Side-chain recognition between a minibinder and a DUF1653 protein

The target was a DUF1653 domain-containing protein from Eubacteriales.

Target sequence: MPLSLVTKHYQPLERYILEPTYYLNDVKTVFKYENGTKTGEVQGYKYLVTNIDTFEQIEVFVSGTTPLIEPCKLVEFQEKGEKVFVEFENAVIKPFYSERDHEIKDSIKADKITLVEA

Starting binder sequence: SERNRRAFRRIREYLDAVDRQPLVTAPNLREARRMIDAVVPDSRAERRQLAIHRYIYELLRMRLERQRAQQ

Predicted starting complex, target first:
């Protein structure tokens, strides 16, 4: 169980995962919803990443309308065998109960995502 | 350092060449491992670069293991 279950508040992610560098697996667009209907307005992006030291996979939300890399561009890079590595600024973690999946999950968000070897 | 920058470029080029091949071989992984292990990093940035190359090496090693399991 992650130590984030000790508190109901966001904690620095670096307290739980020391290695700051991640491999970027996937980018998903997160749209705003109104009355259960997806709008065309982008809330932000979820980055599925793998820690290069622990191999732990996490999902990190970064708000805003401009992604680090467009999802379709990442697919193009992957088809060429190109690997993208990233770090996050001010990444934080908090537990929440997912009613959809009936389990406790981590909510992870950051202020910014940056390329490591661009 | 300039020596380490050249070493990282060579390692990246070698790993990329191995990754492009349809099959990963044990001799190529041993050579990649030797190149990586030869680097003595001089800074936090260089330690991060080395860790990234180690991660890429591990991905290729896992691909070799999958290839062998399919035999």
């Amino acid at each position: 169980m992650p130590l984030s279950l000790v508190t109901k508040h966001y904690q620095p992610l670096e307290r739980y995962i020391l290695e700051p560098t991640y491999y970027l697996n996937d980018v998903k667009t997160v749209f705003k919803y109104e009355n259960g209907t997806k709008t065309g307005e982008v809330q932000g992006y979820k980055y599925l990443v793998t820690n290069i030291d622990t191999f732990e996979q996490i999902e990190v939300f970064v708000s805003g309308t401009t992604p680090l890399i467009e999802p379709c561009k990442l697919v193009e890079f992957q088809e060429k065998g190109e690997k993208v590595f990233v770090e996050f600024e001010n990444a934080v973690i908090k537990p929440f109960y997912s009613e959809r999946d009936h389990e406790i999950k981590d909510s992870i968000k950051a202020d910014k995502i940056t390329l490591v070897e661009a | 350092s300039e020596r380490n920058r050249r070493a990282f470029r060579r390692i990246r080029e070698y790993l990329d060449a191995v990754d492009r091949q349809p099959l990963v071989t044990a001799p190529n992984l041993r050579e990649a491992r030797r190149m990586i292990d030869a680097v003595v990093p001089d800074s936090r940035a260089e330690r991060r670069q080395l860790a990234i190359h180690r991660y890429i090496y591990e991905l290729l090693r896992m691909r070799l293991e999958r290839q062998r399991a399919q035999q």

Nothing was measured in the laboratory; all structures and effects on binding were computed predictions.

The first design carried Tyr55Leu, in the binder's third helix, where the tyrosine lay against target Tyr23, Thr50, Ile52, Phe55 and Phe85. The predicted effect on binding was detrimental, and the start remained the running best. The variant could not be placed reliably on the target. Leucine probably lacked the broad, flat surface suited to this largely aromatic patch.

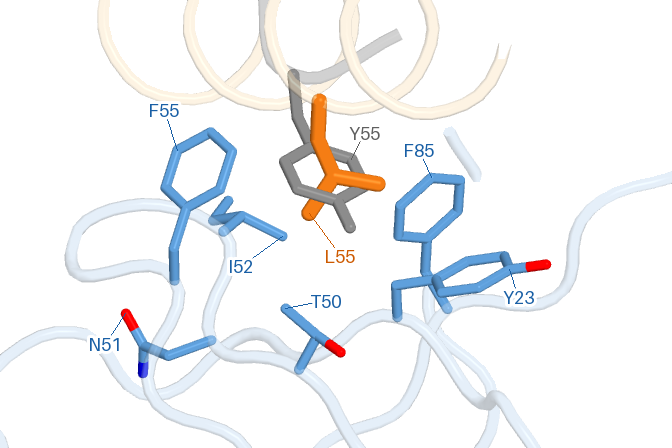
Binder Tyr55Leu, with the old side chain gray, the new one orange, and target Tyr23, Thr50, Asn51, Ile52, Phe55 and Phe85 blue. Only one of the repeated predictions is pictured each time, with dashes for its possible hydrogen bonds; the discussion ignores those that don't recur across predictions.

Ile56Met changed the next binder residue, which rested on target Lys83 and Phe85. The mutation was predicted to be a wash and was not kept. Methionine reached both partners, suggesting that isoleucine's branched shape was dispensable.

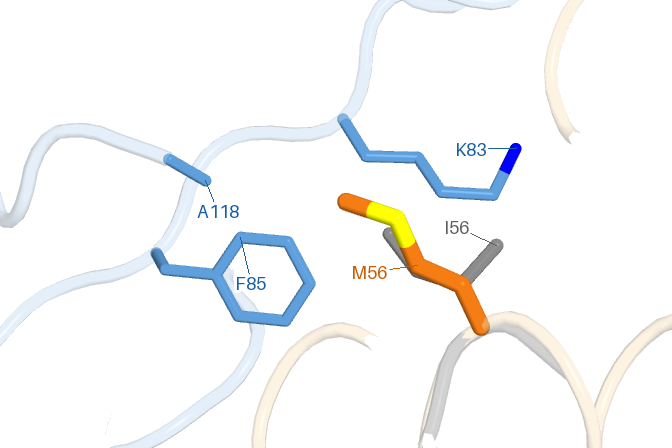
Binder Ile56Met beside target Lys83, Phe85 and Ala118.

Ile56Lys put a positive charge at the same site, next to target Lys83 and Phe85. This binder roughly matched the running best in modelled binding and was set aside. The lysine lost contact with Lys83 but stayed on Phe85, where its long hydrocarbon stem may have stood in for isoleucine.

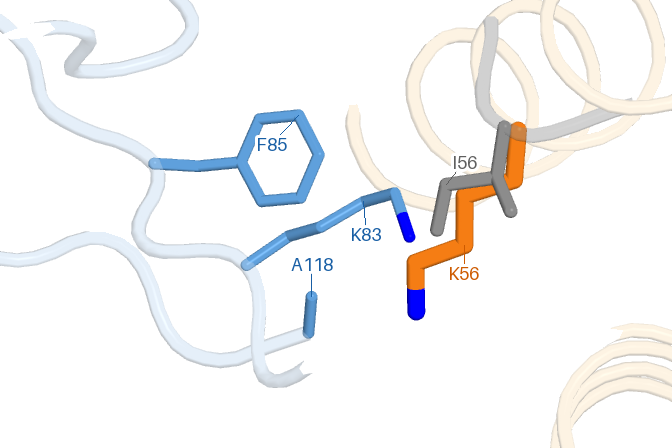
Binder Ile56Lys beside target Lys83, Phe85 and Ala118.

Tyr55Phe removed the hydroxyl from the binder ring lying among target Tyr23, Thr50, Ile52, Phe55 and Phe85. The computed effect on binding was favorable, and this design became the running best. Phenylalanine kept the same neighbors, so the gain may have come from covering the patch without burying a polar group.

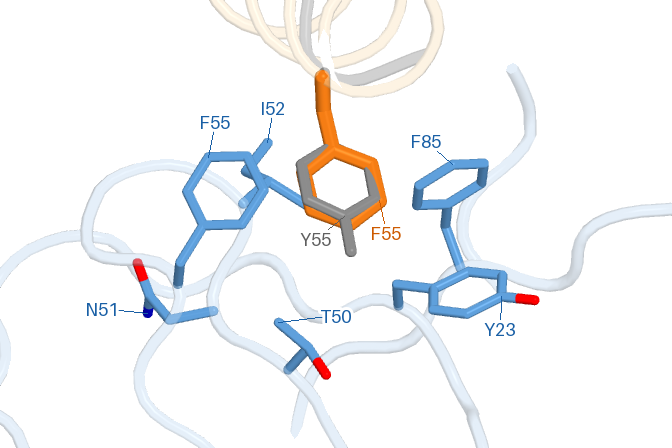
Binder Tyr55Phe among target Tyr23, Thr50, Ile52, Phe55 and Phe85.

Ile52Asn, Glu58Leu and Met62Arg were combined in the third helix. Binder Ile52 had touched target Thr21, Phe85 and Ala118, while the other two leaned on target Phe55. The combination was predicted to be a large setback, and no dependable complex emerged. Polar replacements for two hydrophobic contacts were a plausible cause, although no single mutation could be blamed.

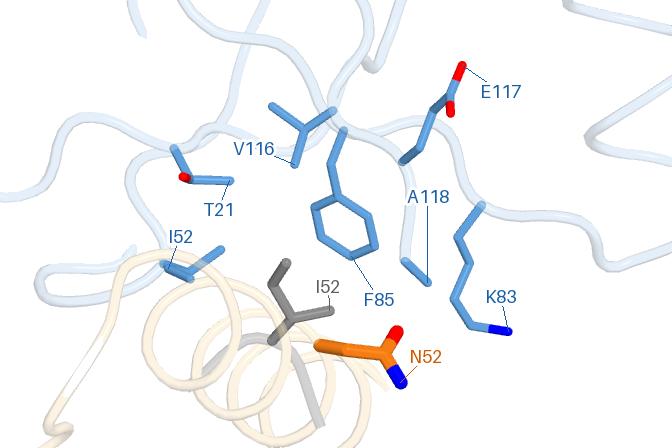
Binder Ile52Asn near target Thr21, Phe85 and Ala118.

Met62Gln alone replaced the binder methionine that leaned on target Phe55. The resulting binder was about level with the running best in predicted binding and was not retained. Glutamine only grazed the ring, implying that close packing here contributed little.

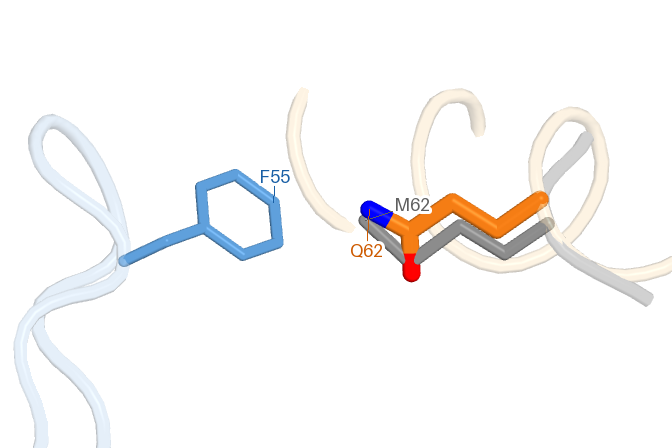
Binder Met62Gln beside target Phe55.

Asp19Thr, in the binder's first helix, removed a carboxylate that formed a salt bridge with target Lys83. The modelled effect on binding was essentially neutral, and aspartate stayed. Threonine merely brushed target Gly81 and Lys83, so the bridge seemed to be worth little, as is common for ion pairs exposed to water.

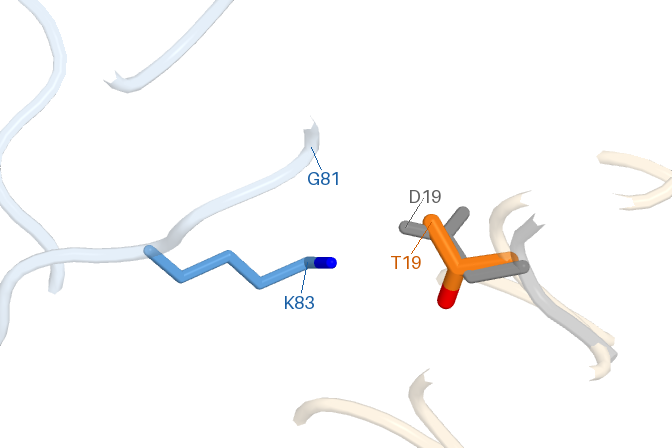
Binder Asp19Thr near target Gly81 and Lys83.

Arg48Met, Ile52Tyr and Leu59Arg came together in the third helix. Binder Arg48 had paired with target Glu87 and touched Val116; binder Ile52 had met target Thr21, Phe85 and Ala118; and binder Leu59 had rested on target Lys83. By prediction, this was a severe setback, with no trustworthy bound arrangement. A lost salt bridge, crowding by tyrosine and repulsion from Lys83 could each have contributed.

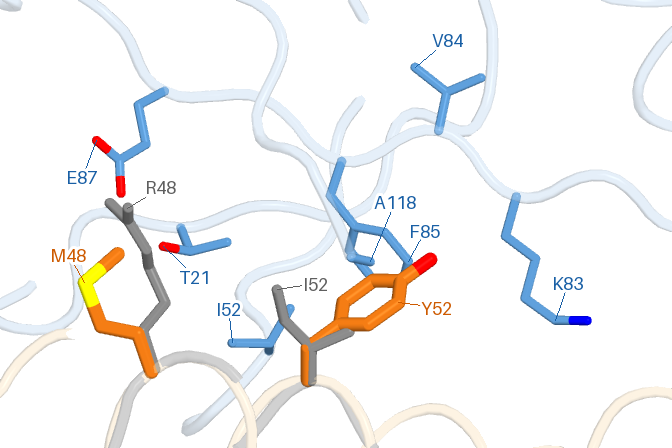
Binder Ile52Tyr and Arg48Met, superimposed on the earlier design's pose, near target Thr21, Phe85, Glu87 and Ala118.

Arg12Tyr, Ala51Tyr and Met62Trp introduced three aromatic rings. Arg12, in the binder's first helix, had hydrogen-bonded to the backbone of target Ala118, while in the third helix Ala51 had grazed target Ile52 and Met62 had contacted target Phe55. This binder fell far short of the running best in computed binding. Its placement was uncertain, so contacts offered no explanation, though the added bulk may have been hard to accommodate.

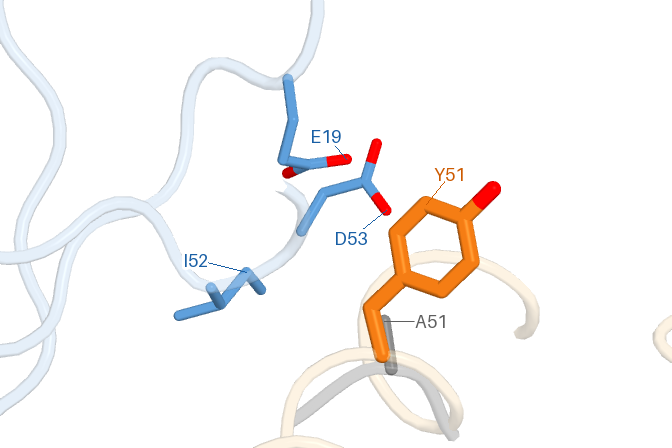
Binder Ala51Tyr near target Glu19, Ile52 and Asp53.

Arg9Gln, Asp19Glu and Gln49Arg followed. In the binder's first helix, Arg9 had no lasting partner and Asp19 paired with target Lys83; in the third, Gln49 hydrogen-bonded to the backbone of target Glu117 and touched Ala118. The predicted effect on binding was favorable, and all three mutations joined Phe55 in the running best. Binder Gln9 remained free and Glu19 preserved the salt bridge, while Arg49 only skimmed target Glu117 and Ala118. These contacts did not account for the gain.

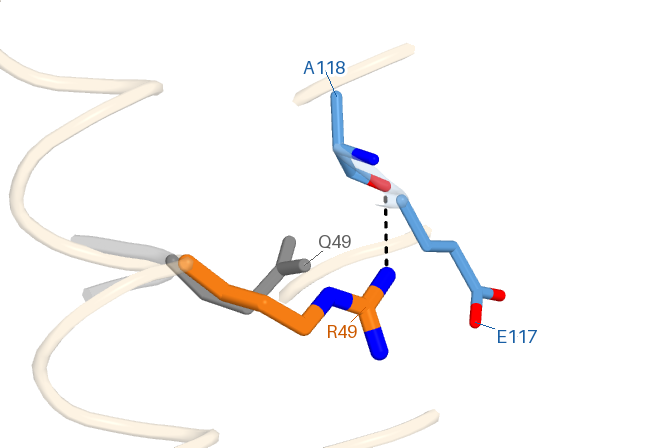
Binder Gln49Arg beside target Glu117 and Ala118.

Arg48Leu, Ala51Leu and Glu58Phe made the third helix more hydrophobic. Binder Arg48 had engaged target Glu87 and Val116, with Ala51 just reaching target Ile52 and Glu58 lying on target Phe55. The set was predicted to be a setback. Leu48 settled on target Thr21, Leu51 on target Glu19 and Ile52, and Phe58 on target Phe55. However, the Glu87 salt bridge vanished, binder Ile52 left target Thr21, and binder Met62 left target Phe55. The new packing apparently did not repay these losses.

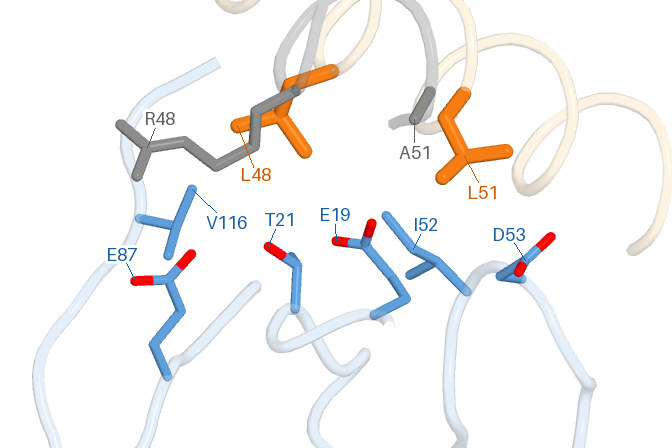
Binder Arg48Leu and Ala51Leu near target Glu19, Thr21, Ile52, Glu87 and Val116.

Ile52Tyr was then made alone, at the binder position touching target Thr21, Phe85 and Ala118. This binder greatly underperformed the running best in modelled binding and had no well-defined position on the target. The site probably could not accept a large ring with a polar tip. This mutation might therefore have sufficed to spoil the earlier combination containing it.

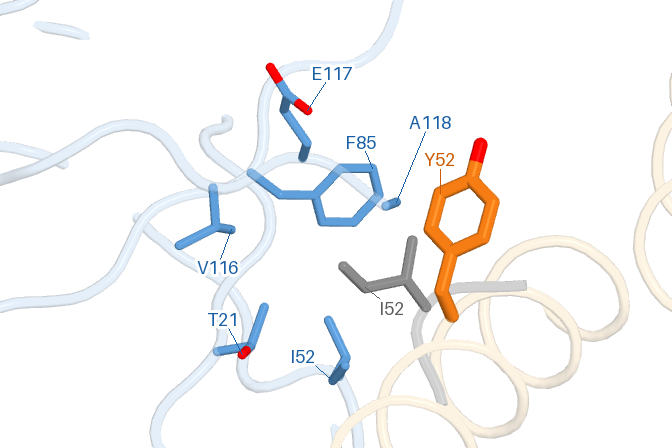
Binder Ile52Tyr near target Thr21, Phe85 and Ala118.

Phe55Glu exchanged the binder ring amid target Tyr23, Thr50, Ile52, Phe55 and Phe85 for a carboxylate. The computed effect on binding was strongly detrimental, and no reliable complex was obtained. Glutamate presumably both gave up the ring's packing and brought a charge to a nonpolar surface.

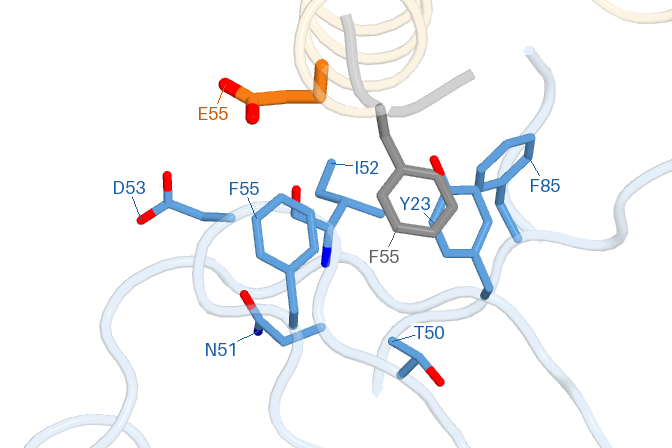
Binder Phe55Glu among target Tyr23, Thr50, Ile52, Asp53, Phe55 and Phe85.

Val40Ala trimmed a binder loop residue that had no persistent contact with the target. It was likely a wash for predicted binding and was not carried forward. Alanine found no partner either, consistent with a position outside the interface.

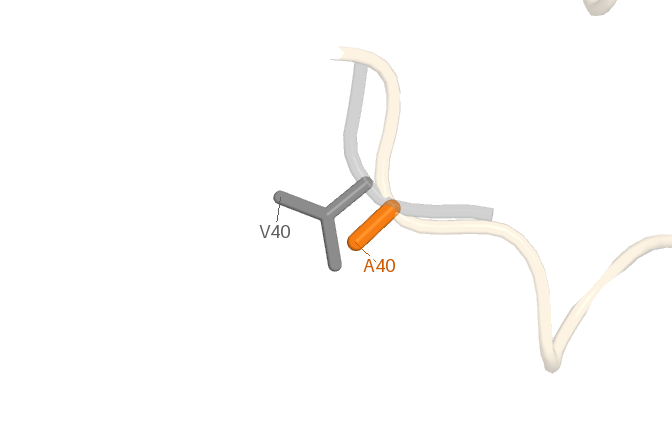
Binder Val40Ala, with no target residue near enough to be drawn.

Arg12Ala, Ala51Val and Phe55Asp were made together. Binder Arg12 and Ala51 had lightly touched target Ala118 and Ile52, respectively, while binder Phe55 had occupied the aromatic patch. This binder trailed the running best by a wide margin in predicted binding, and its bound geometry was unresolved. By analogy with Phe55Glu, the aspartate was the chief suspect, though it was not tested alone.

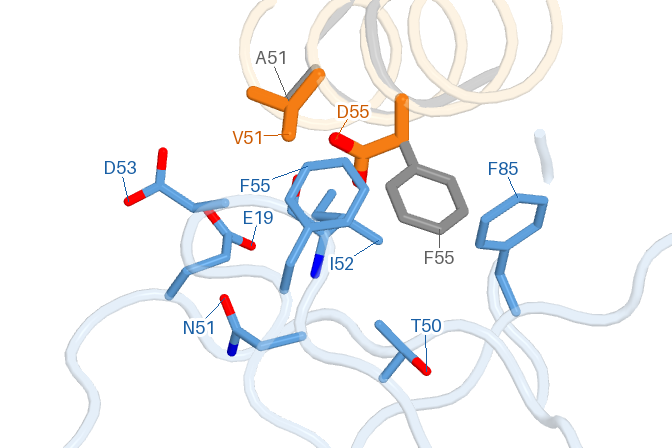
Binder Phe55Asp and Ala51Val, superimposed on the earlier design's pose, near target Thr50, Ile52, Asp53, Phe55 and Phe85.

Ile56Asp placed an acid where the binder's isoleucine met target Lys83 and Phe85. The mutation was predicted to be a setback. Aspartate formed a salt bridge with Lys83 but abandoned Phe85, and binder Phe55 lost contact with target Thr50. Since methionine and lysine had both kept the Phe85 contact and been tolerated, nonpolar packing here seemed more valuable than an ion pair.

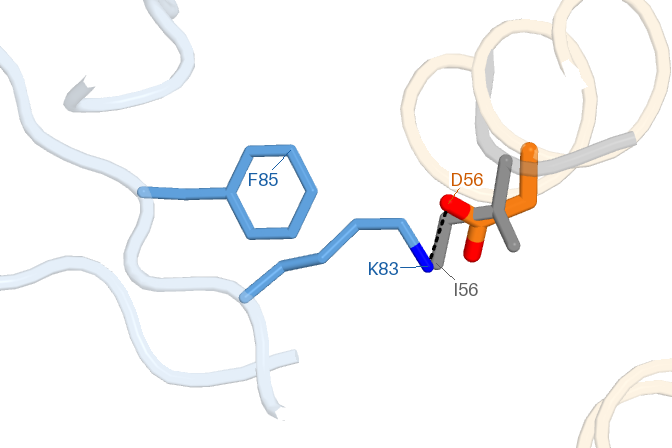
Binder Ile56Asp beside target Lys83 and Phe85.

Ala51Arg lengthened the small binder residue that just reached target Ile52. This binder outperformed the running best in computed binding and took its place. Arginine lay along target Ile52, hydrogen-bonded to the backbone of target Glu19 and formed a salt bridge with target Asp53. Its nonpolar stem and charged tip probably suited this mixed surface. Tyrosine, leucine and valine offered no such charge, but had been tried here only alongside other mutations.

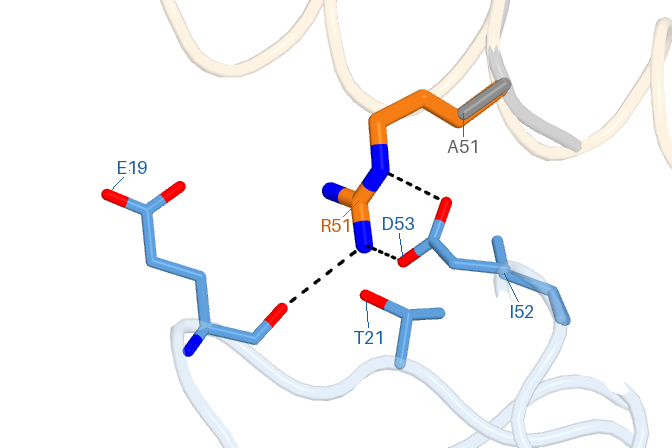
Binder Ala51Arg near target Glu19, Thr21, Ile52 and Asp53.

Arg12Lys, Arg48Phe and Arg49Thr replaced three binder arginines. In the running best, Arg12 grazed target Ala118, Arg48 paired with target Glu87 while touching Thr21 and Val116, and Arg49 now paired with target Glu117 and rested on Ala118. The predicted effect on binding was detrimental. Phe48 lay against target Thr21, Val116 and Ala118, but both salt bridges disappeared, and Lys12 and Thr49 had no stable partners. Binder Arg51 also lost its backbone hydrogen bond, and binder Ile52 and Ile56 parted from target Thr21 and Phe85, respectively. Losing the charge pairs may have unsettled the helix's seating.

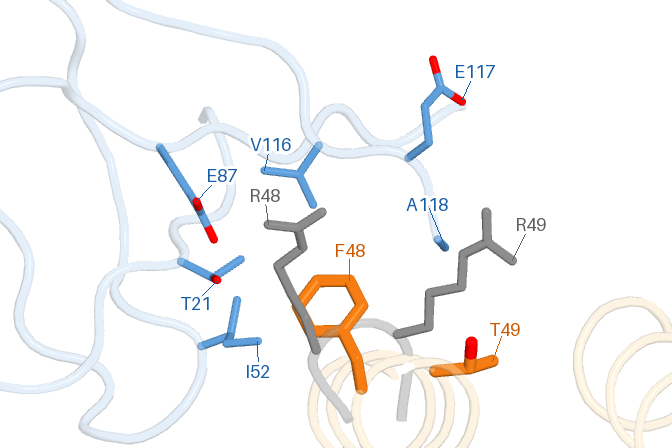
Binder Arg48Phe and Arg49Thr near target Thr21, Glu87, Val116, Glu117 and Ala118.

The best design overall carried Arg9Gln, Asp19Glu, Gln49Arg, Ala51Arg and Tyr55Phe. It was predicted to bind far better than the start, and its interface was modelled with confidence.

Final binder sequence: SERNRRAFQRIREYLDAVERQPLVTAPNLREARRMIDAVVPDSRAERRRLRIHRFIYELLRMRLERQRAQQ

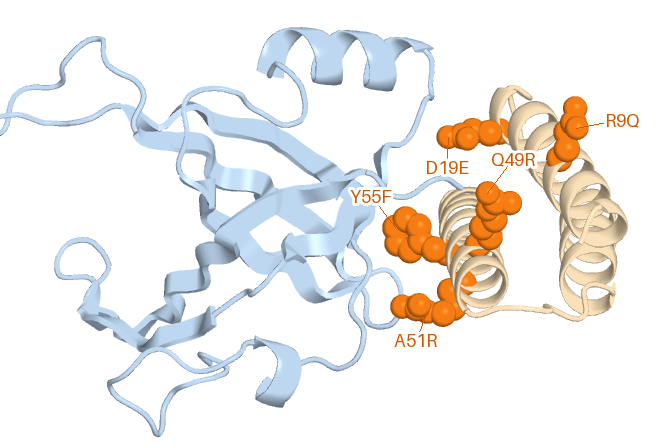
The whole final complex, with the target pale blue, the binder pale orange, and side chains that differ from the start as orange spheres.

The predictions favored a binder whose third helix presented a hydrophobic center with arginines at one end. At binder position 55, phenylalanine best suited the patch formed by target Tyr23, Thr50, Ile52, Phe55 and Phe85. Binder position 52 did best with isoleucine, and position 56 accepted several side chains with enough hydrocarbon to reach target Phe85. Binder arginines 48, 49 and 51 paired with target Glu87, Glu117 and Asp53, respectively, although only Arg51 was assessed by itself. Binder positions 19, 40 and 62 tolerated the single substitutions tried.

The predictions disfavored leucine or an acid at binder position 55, tyrosine at 52, aspartate at 56, and combinations that traded Arg48 for a hydrophobic residue. A new salt bridge was favored where it came with added packing, as at position 51, and disfavored where it displaced packing, as at position 56.